Mutating a nanobody against an archaeal UbiX family flavin prenyltransferase

The target was a UbiX family flavin prenyltransferase from Archaea: MNIVVGITGASGYRLAHEVVRGLGEHEVNVHLITTKPAETIAAIEGENPERTRELAYRHYREDELEACISSSTCPMDGMVIVPCSLKSLSAITHGYCNNLIIRCAENMLRMKKPLVVMPRETPLSAQALDNMAQLVRDGAIMLPPIIEYYTRPHTIEDLNHFFVGKVLDTFAIKHNYPKWRGIR

The starting nanobody, numbered sequentially rather than by an antibody scheme: QVQLQESGGGLVQTGGSLRLSCKASGRTSSIYRMAWSRQAPGKQREFVASIGLESGYTYYSGSVKGRFTVSRDNAKETVYLQMNDLKPEDSAVYYCAASTNKEGALADRYYDYWGRGTQVTVSS

Predicted structure:
């Protein structure tokens, strides 16, 4: 299974790292694209992008439009954008394909392959909400990393692992990450 | 172009420890990652652990996490696998591998060079 992971310039680099790690640990070939703003956020948040790159099957620059994955004929099984900046959200919504992440996202939408978008922003504007709604109508899975407490998380890792599990669920990958099991 | 030689395999009782070594020789300046994989009779080869030679970051399969430790000595161009709390299911031929790429930390199919392997047998 080959999945594109795009990391953009919004808070939550550790969540992105754990998504890459979780996919890789479950036999997924991760095709990783990291924007320059995402690398800046990683430094601010005390994370090292080289560690995330090592977990990937292959790493691409955001301007590497000659890469195979920029073509809809390249056999990708889906894509995750984590975190998704408001800039990237708007660009995907309106088809403004000027970097590799947006190009890959457009390919997923037009080829009807799973596209998971994880926007990180609070509070949200009406424009951001309209963009999210439009992407859902276009077939994207909108998965903002809204915290949950039902699994009784005690660490940042616990919070992030819940969302890693949600990402794996969208690709029908079995896993043991925390999940809500209902009231018994 | 790059040769890998494993050593340190042998017979050990359940709960025991072994330390494997893998020495790289030849054109080693192009190597960015080294790994350990294992293959038991009748089973597929499986990833065990890897280490980035520049970064020093280590990665482990779930089956060995907490029991095995991979480390490096870049001056000797050698990586080690310290295996503690060994179980009969750890019995396998252990292979060293090396990659010219920084990626692929969790997989055993991206490696350009492979050693001949060393046998580890864990008795009951």

All structures and effects on binding came from a model's predictions, and none was measured.

The first candidate carried Tyr110Asp in CDR3, and its predicted affinity was far lower than that of the starting nanobody. The tyrosine had rested against target Tyr57 and hydrogen bonded to target Asn29. With aspartate, the nanobody could not be placed reliably. A short, charged side chain was probably a poor partner for the target's aromatic ring.

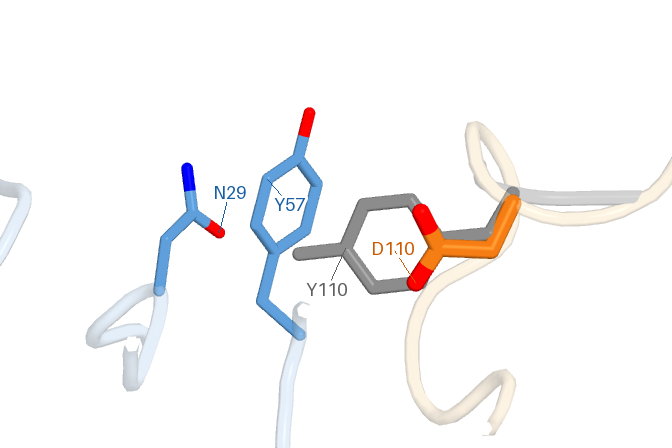
Tyr110Asp laid onto the starting pose near target Asn29 and Tyr57, with the old side chain gray, the new one orange and target residues blue. Throughout, dashed lines are the polar contacts of just the one model drawn; a bond that most other predictions lack is treated as absent in the text.

Tyr110Leu, at the same position, raised predicted affinity and became the parent sequence. Leucine gave up the hydrogen bond to target Asn29 but stayed against target Tyr57, suggesting that nonpolar contact was what mattered here. Elsewhere, the binder's own Tyr57 gained contact with target Glu50, while binder Glu103 lost its contacts with target Arg53 and Arg58, including the salt bridge to Arg53.

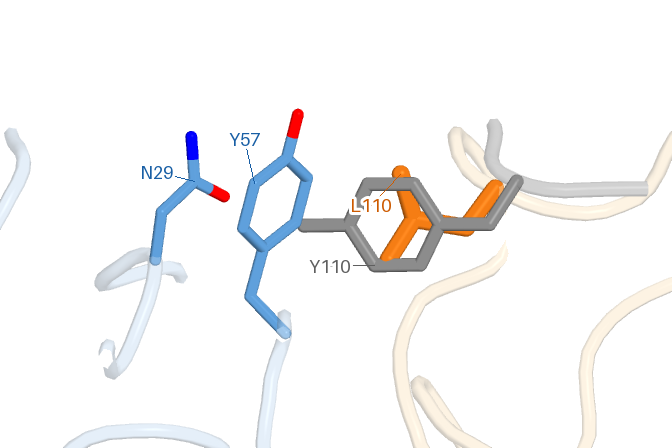
Tyr110Leu beside target Asn29 and Tyr57.

With Ala105Pro in CDR3, predicted affinity fell sharply. The alanine had made a backbone-to-backbone hydrogen bond with target Glu54, and the mutant had no dependable pose. Proline lacks an amide hydrogen and restricts the main chain, and either property could have disrupted that pairing.

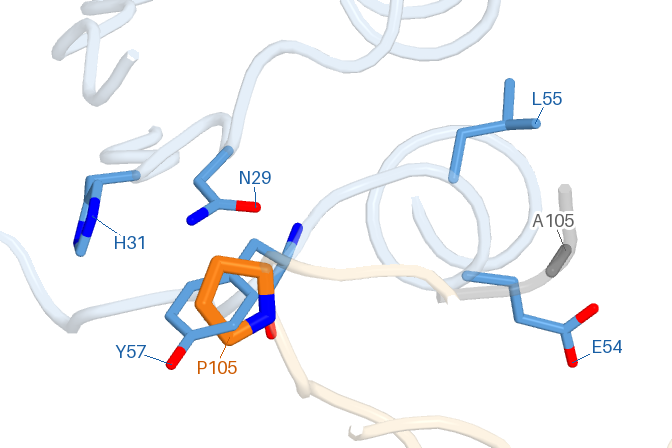
Ala105Pro laid onto the parent pose, with target Asn29, His31, Glu54, Leu55 and Tyr57.

The CDR3 charge reversal Glu103Lys gave a much lower predicted affinity. Both side chains lay against target Tyr57, and the candidate even gained contacts elsewhere, including a salt bridge from binder Lys65 to target Glu157, so the contacts did not explain the loss. One possibility is that a positive charge was unwelcome near target Arg53 and Arg58.

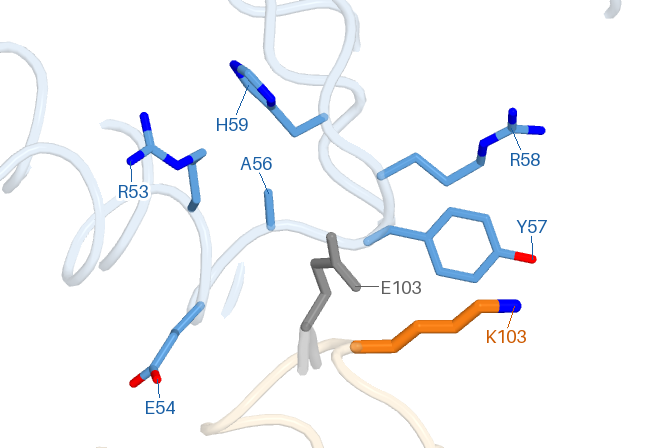
Glu103Lys among target Arg53, Tyr57, Arg58 and His59.

The next candidate, Ala105Met, was far below the parent sequence in predicted affinity. Methionine can in principle make the same backbone hydrogen bond to target Glu54 as alanine, yet no trustworthy complex emerged. The close approach of the two main chains may have left too little room for a long side chain.

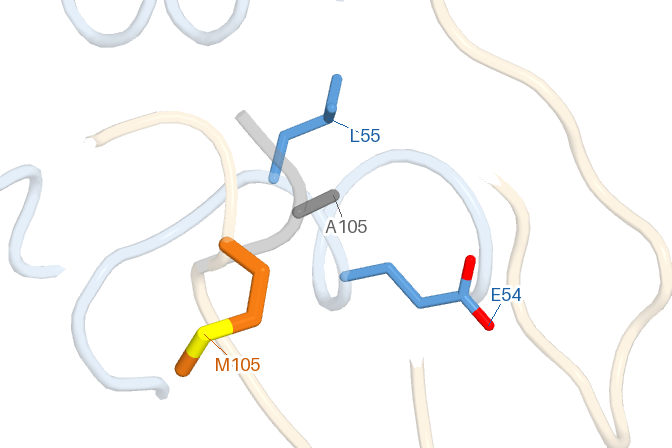
Ala105Met next to target Glu54 and Leu55.

In CDR2, Glu54Lys/Tyr57Asn lowered predicted affinity. Binder position 54 had no consistent contact with the target as either glutamate or lysine. Binder Tyr57 had hydrogen bonded to target Asn48 and lain across target Glu50 and Arg51. Asparagine stayed against Arg51 and formed hydrogen bonds to it and to target Glu54, but no longer reached Asn48 or Glu50. Losing the ring's broad contact may have outweighed the new bonds, although neither mutation was tested alone.

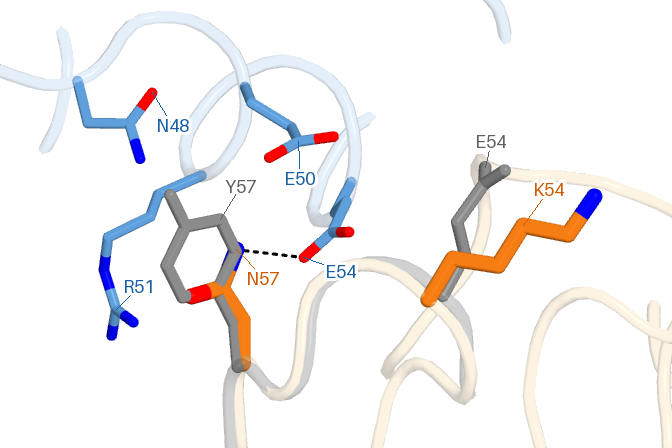
Glu54Lys/Tyr57Asn with target Asn48, Glu50, Arg51 and Glu54.

Predicted affinity dropped steeply with Leu106Pro. This CDR3 leucine had nestled against target Glu25 and Leu55, and the proline version could not be docked with confidence. Proline probably both shortened the hydrophobic reach and strained the loop right beside the backbone pairing at binder Ala105.

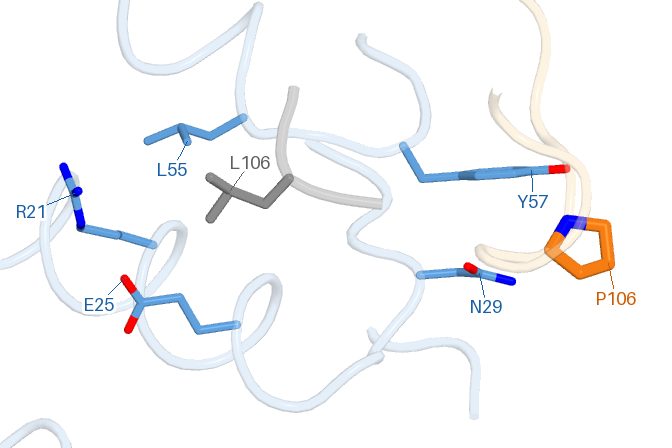
Leu106Pro laid onto the parent pose near target Arg21, Glu25 and Leu55.

Thr58Val/Leu106Tyr had a lower predicted affinity than the parent sequence. In CDR2, Thr58 had only grazed target Arg51, and valine made no lasting contact. Tyrosine at 106 kept the leucine's contacts with target Glu25 and Leu55 and added target Gly24, while binder Lys65 ended up near the similarly charged target Arg21. The larger ring might have shifted the nanobody unfavorably, but its effect could not be separated from that of the valine.

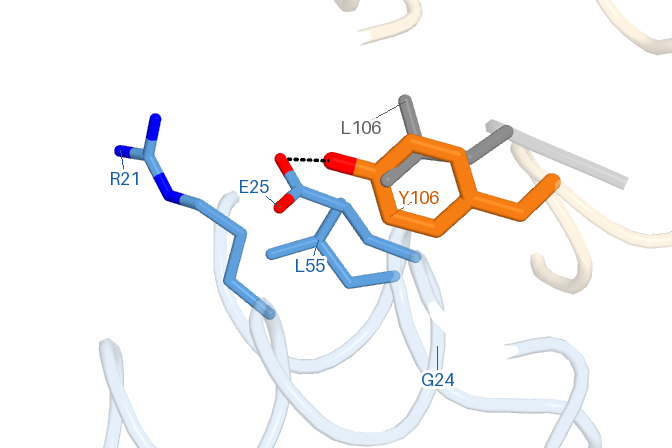
Leu106Tyr with target Arg21, Gly24, Glu25 and Leu55.

The CDR3 pair Lys102Arg/Arg109Phe brought a large fall in predicted affinity. Binder Lys102 had merely brushed target Glu54, whereas Arg109 had run along target Glu27 and hydrogen bonded to target Asn29. The mutant's placement was too uncertain to assign contacts. Phenylalanine offers neither charge nor a hydrogen-bonding group to that polar patch, which makes it the likelier cause, though an unproven one.

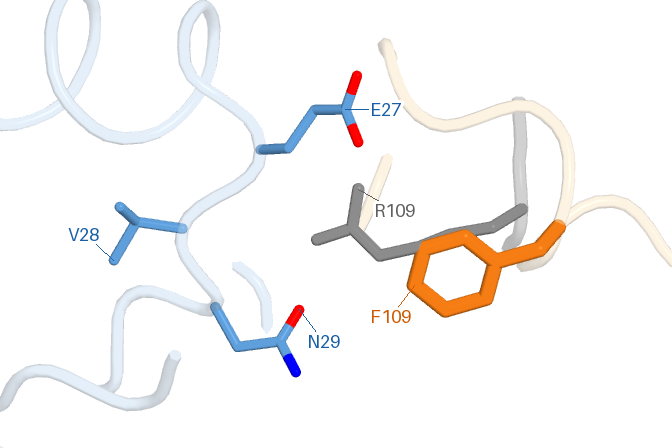
Arg109Phe laid onto the parent pose beside target Glu27, Val28 and Asn29.

Glu103Tyr gave a higher predicted affinity and joined Leu110 in the parent sequence. Where the glutamate had touched target Tyr57, the new tyrosine leaned on target Arg53. An aromatic ring can lie along an arginine without bringing a positive charge of its own, which may be why tyrosine suited this position and lysine did not.

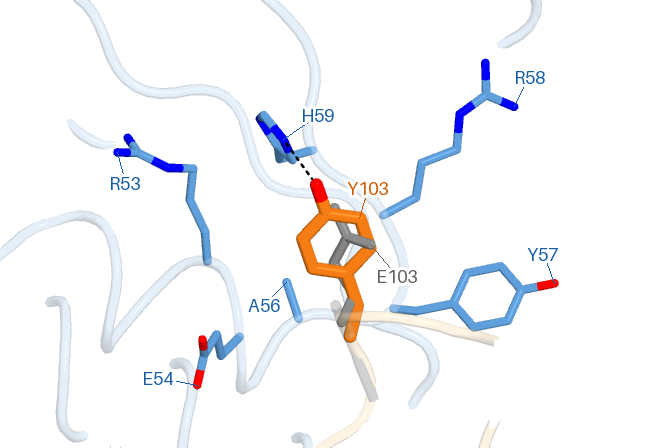
Glu103Tyr among target Arg53, Tyr57, Arg58 and His59.

On this new parent sequence, Arg109Lys reduced predicted affinity. The arginine had lain against target Glu27, formed a salt bridge with it, and hydrogen bonded to both its backbone and target Asn29. Lysine kept only the bond to Asn29. Positive charge alone seemed insufficient, presumably because the flat, branched guanidinium group can engage several partners at once.

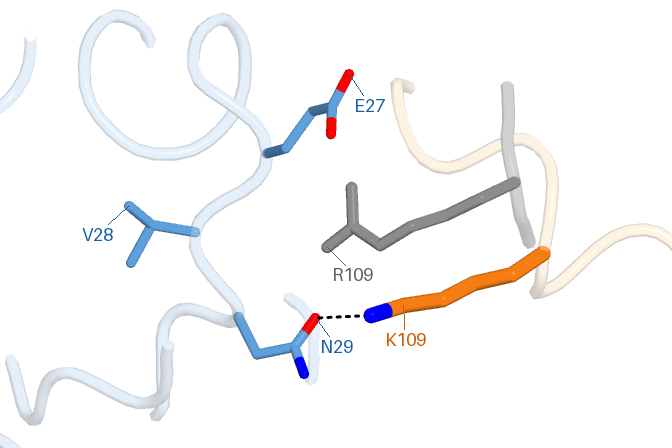
Arg109Lys beside target Glu27, Val28 and Asn29.

Predicted affinity rose with Gly52Ser/Ser55Lys in CDR2, and both mutations were carried forward. Binder Ser55 had hydrogen bonded to target Glu54, and the longer lysine instead formed a salt bridge with target Glu50. Serine at 52 made marginal contact with target Glu54, where glycine had made nothing consistent. The surroundings adjusted too: binder Tyr32 in CDR1 settled against target Glu54 and hydrogen bonded to it, and binder Tyr57 gained a hydrogen bond to target Glu50. Binder Arg33 and Ala105 lost their packing against target Glu54 and Leu55, respectively. A lysine facing this acidic stretch of helix is a reasonable explanation, but the gain belonged to the pair.

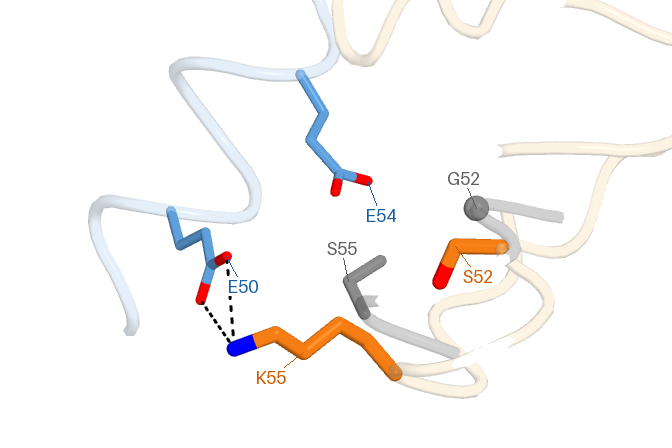
Gly52Ser/Ser55Lys with target Glu50 and Glu54.

Ala105Pro was then tried in the updated parent sequence, and predicted affinity was again far lower. The alanine had still been making its main-chain hydrogen bond to target Glu54, and proline again left the binding mode unresolved. The gains elsewhere had apparently not relaxed the demands on this part of the loop.

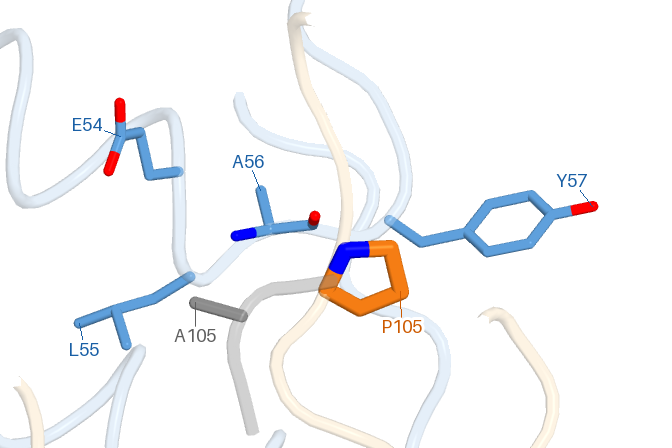
Ala105Pro laid onto the parent pose along target Glu54, Leu55, Ala56 and Tyr57.

The reversion Leu110Tyr lowered predicted affinity. Tyrosine recovered its hydrogen bond to target Asn29 and, like leucine, contacted target Tyr57. Leucine was thus preferred in two backgrounds despite lacking that bond. The contacts alone did not show why, though the smaller side chain may have let the loop seat more comfortably.

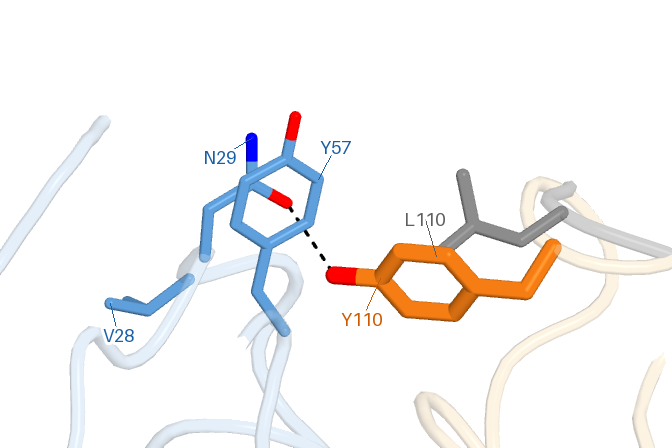
Leu110Tyr near target Val28, Asn29 and Tyr57.

For Ala105Pro/Arg109Lys, predicted affinity was much lower than for the parent sequence. Binder Ala105 had paired with the backbone of target Glu54, and Arg109 had held target Glu27 by a salt bridge and Asn29 by a hydrogen bond. The double mutant gave no reliable pose, as had happened with the proline alone, so the proline was probably enough to account for the result.

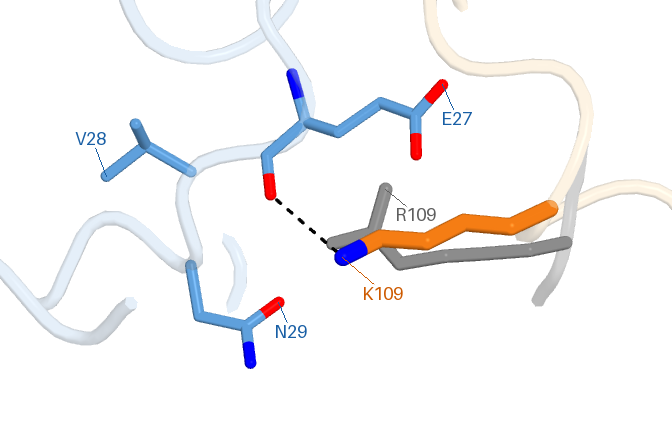
Arg109Lys with target Glu27, Val28 and Asn29.

The best design overall carried Gly52Ser/Ser55Lys/Glu103Tyr/Tyr110Leu, with a confidently modelled interface and a predicted affinity far higher than at the start: QVQLQESGGGLVQTGGSLRLSCKASGRTSSIYRMAWSRQAPGKQREFVASISLEKGYTYYSGSVKGRFTVSRDNAKETVYLQMNDLKPEDSAVYYCAASTNKYGALADRLYDYWGRGTQVTVSS

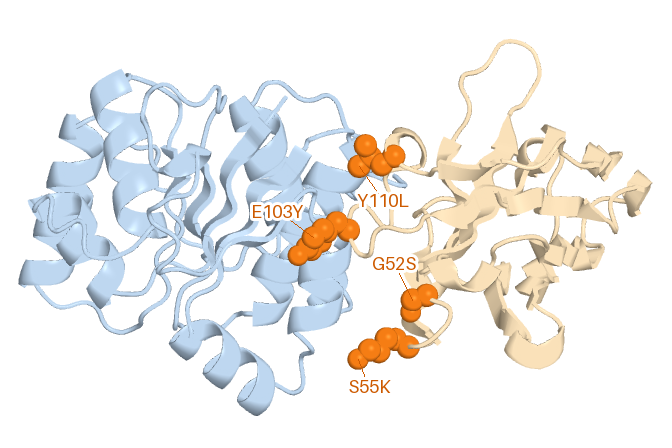
The whole final complex, with the target pale blue, the binder pale orange and the side chains that differ from the start as orange spheres.

The predictions favored a binder whose CDR3 paired its backbone with the target's, Gly104 with target Glu54 and Ala56, and Ala105 with target Glu54. Position 105 did best as a small alanine. Around it, the preferred side chains were an aromatic tyrosine at 103 against target Arg53, Tyr57 and His59, a leucine at 106 against target Arg21, Glu25 and Leu55, an arginine at 109 for target Glu27 and Asn29, and a leucine at 110 on target Tyr57.

Opposite the helix carrying target Glu50 and Glu54, the favored design combined positive charges with tyrosines. Binder Lys55 and Arg33 supplied the salt bridges, with Ser52 alongside, while binder Tyr32, Tyr57 and Tyr59 provided both packing and hydrogen bonds. Framework Lys65 added a salt bridge to target Glu157. None of these positions was mutated on its own, so their individual roles remained inferences.

The predictions argued against proline at 105 or 106, a long side chain at 105, aspartate at 110, and lysine at 103 or 109. They also cautioned against choosing a mutation just for an added hydrogen bond, since several candidates gained one and still lost predicted affinity.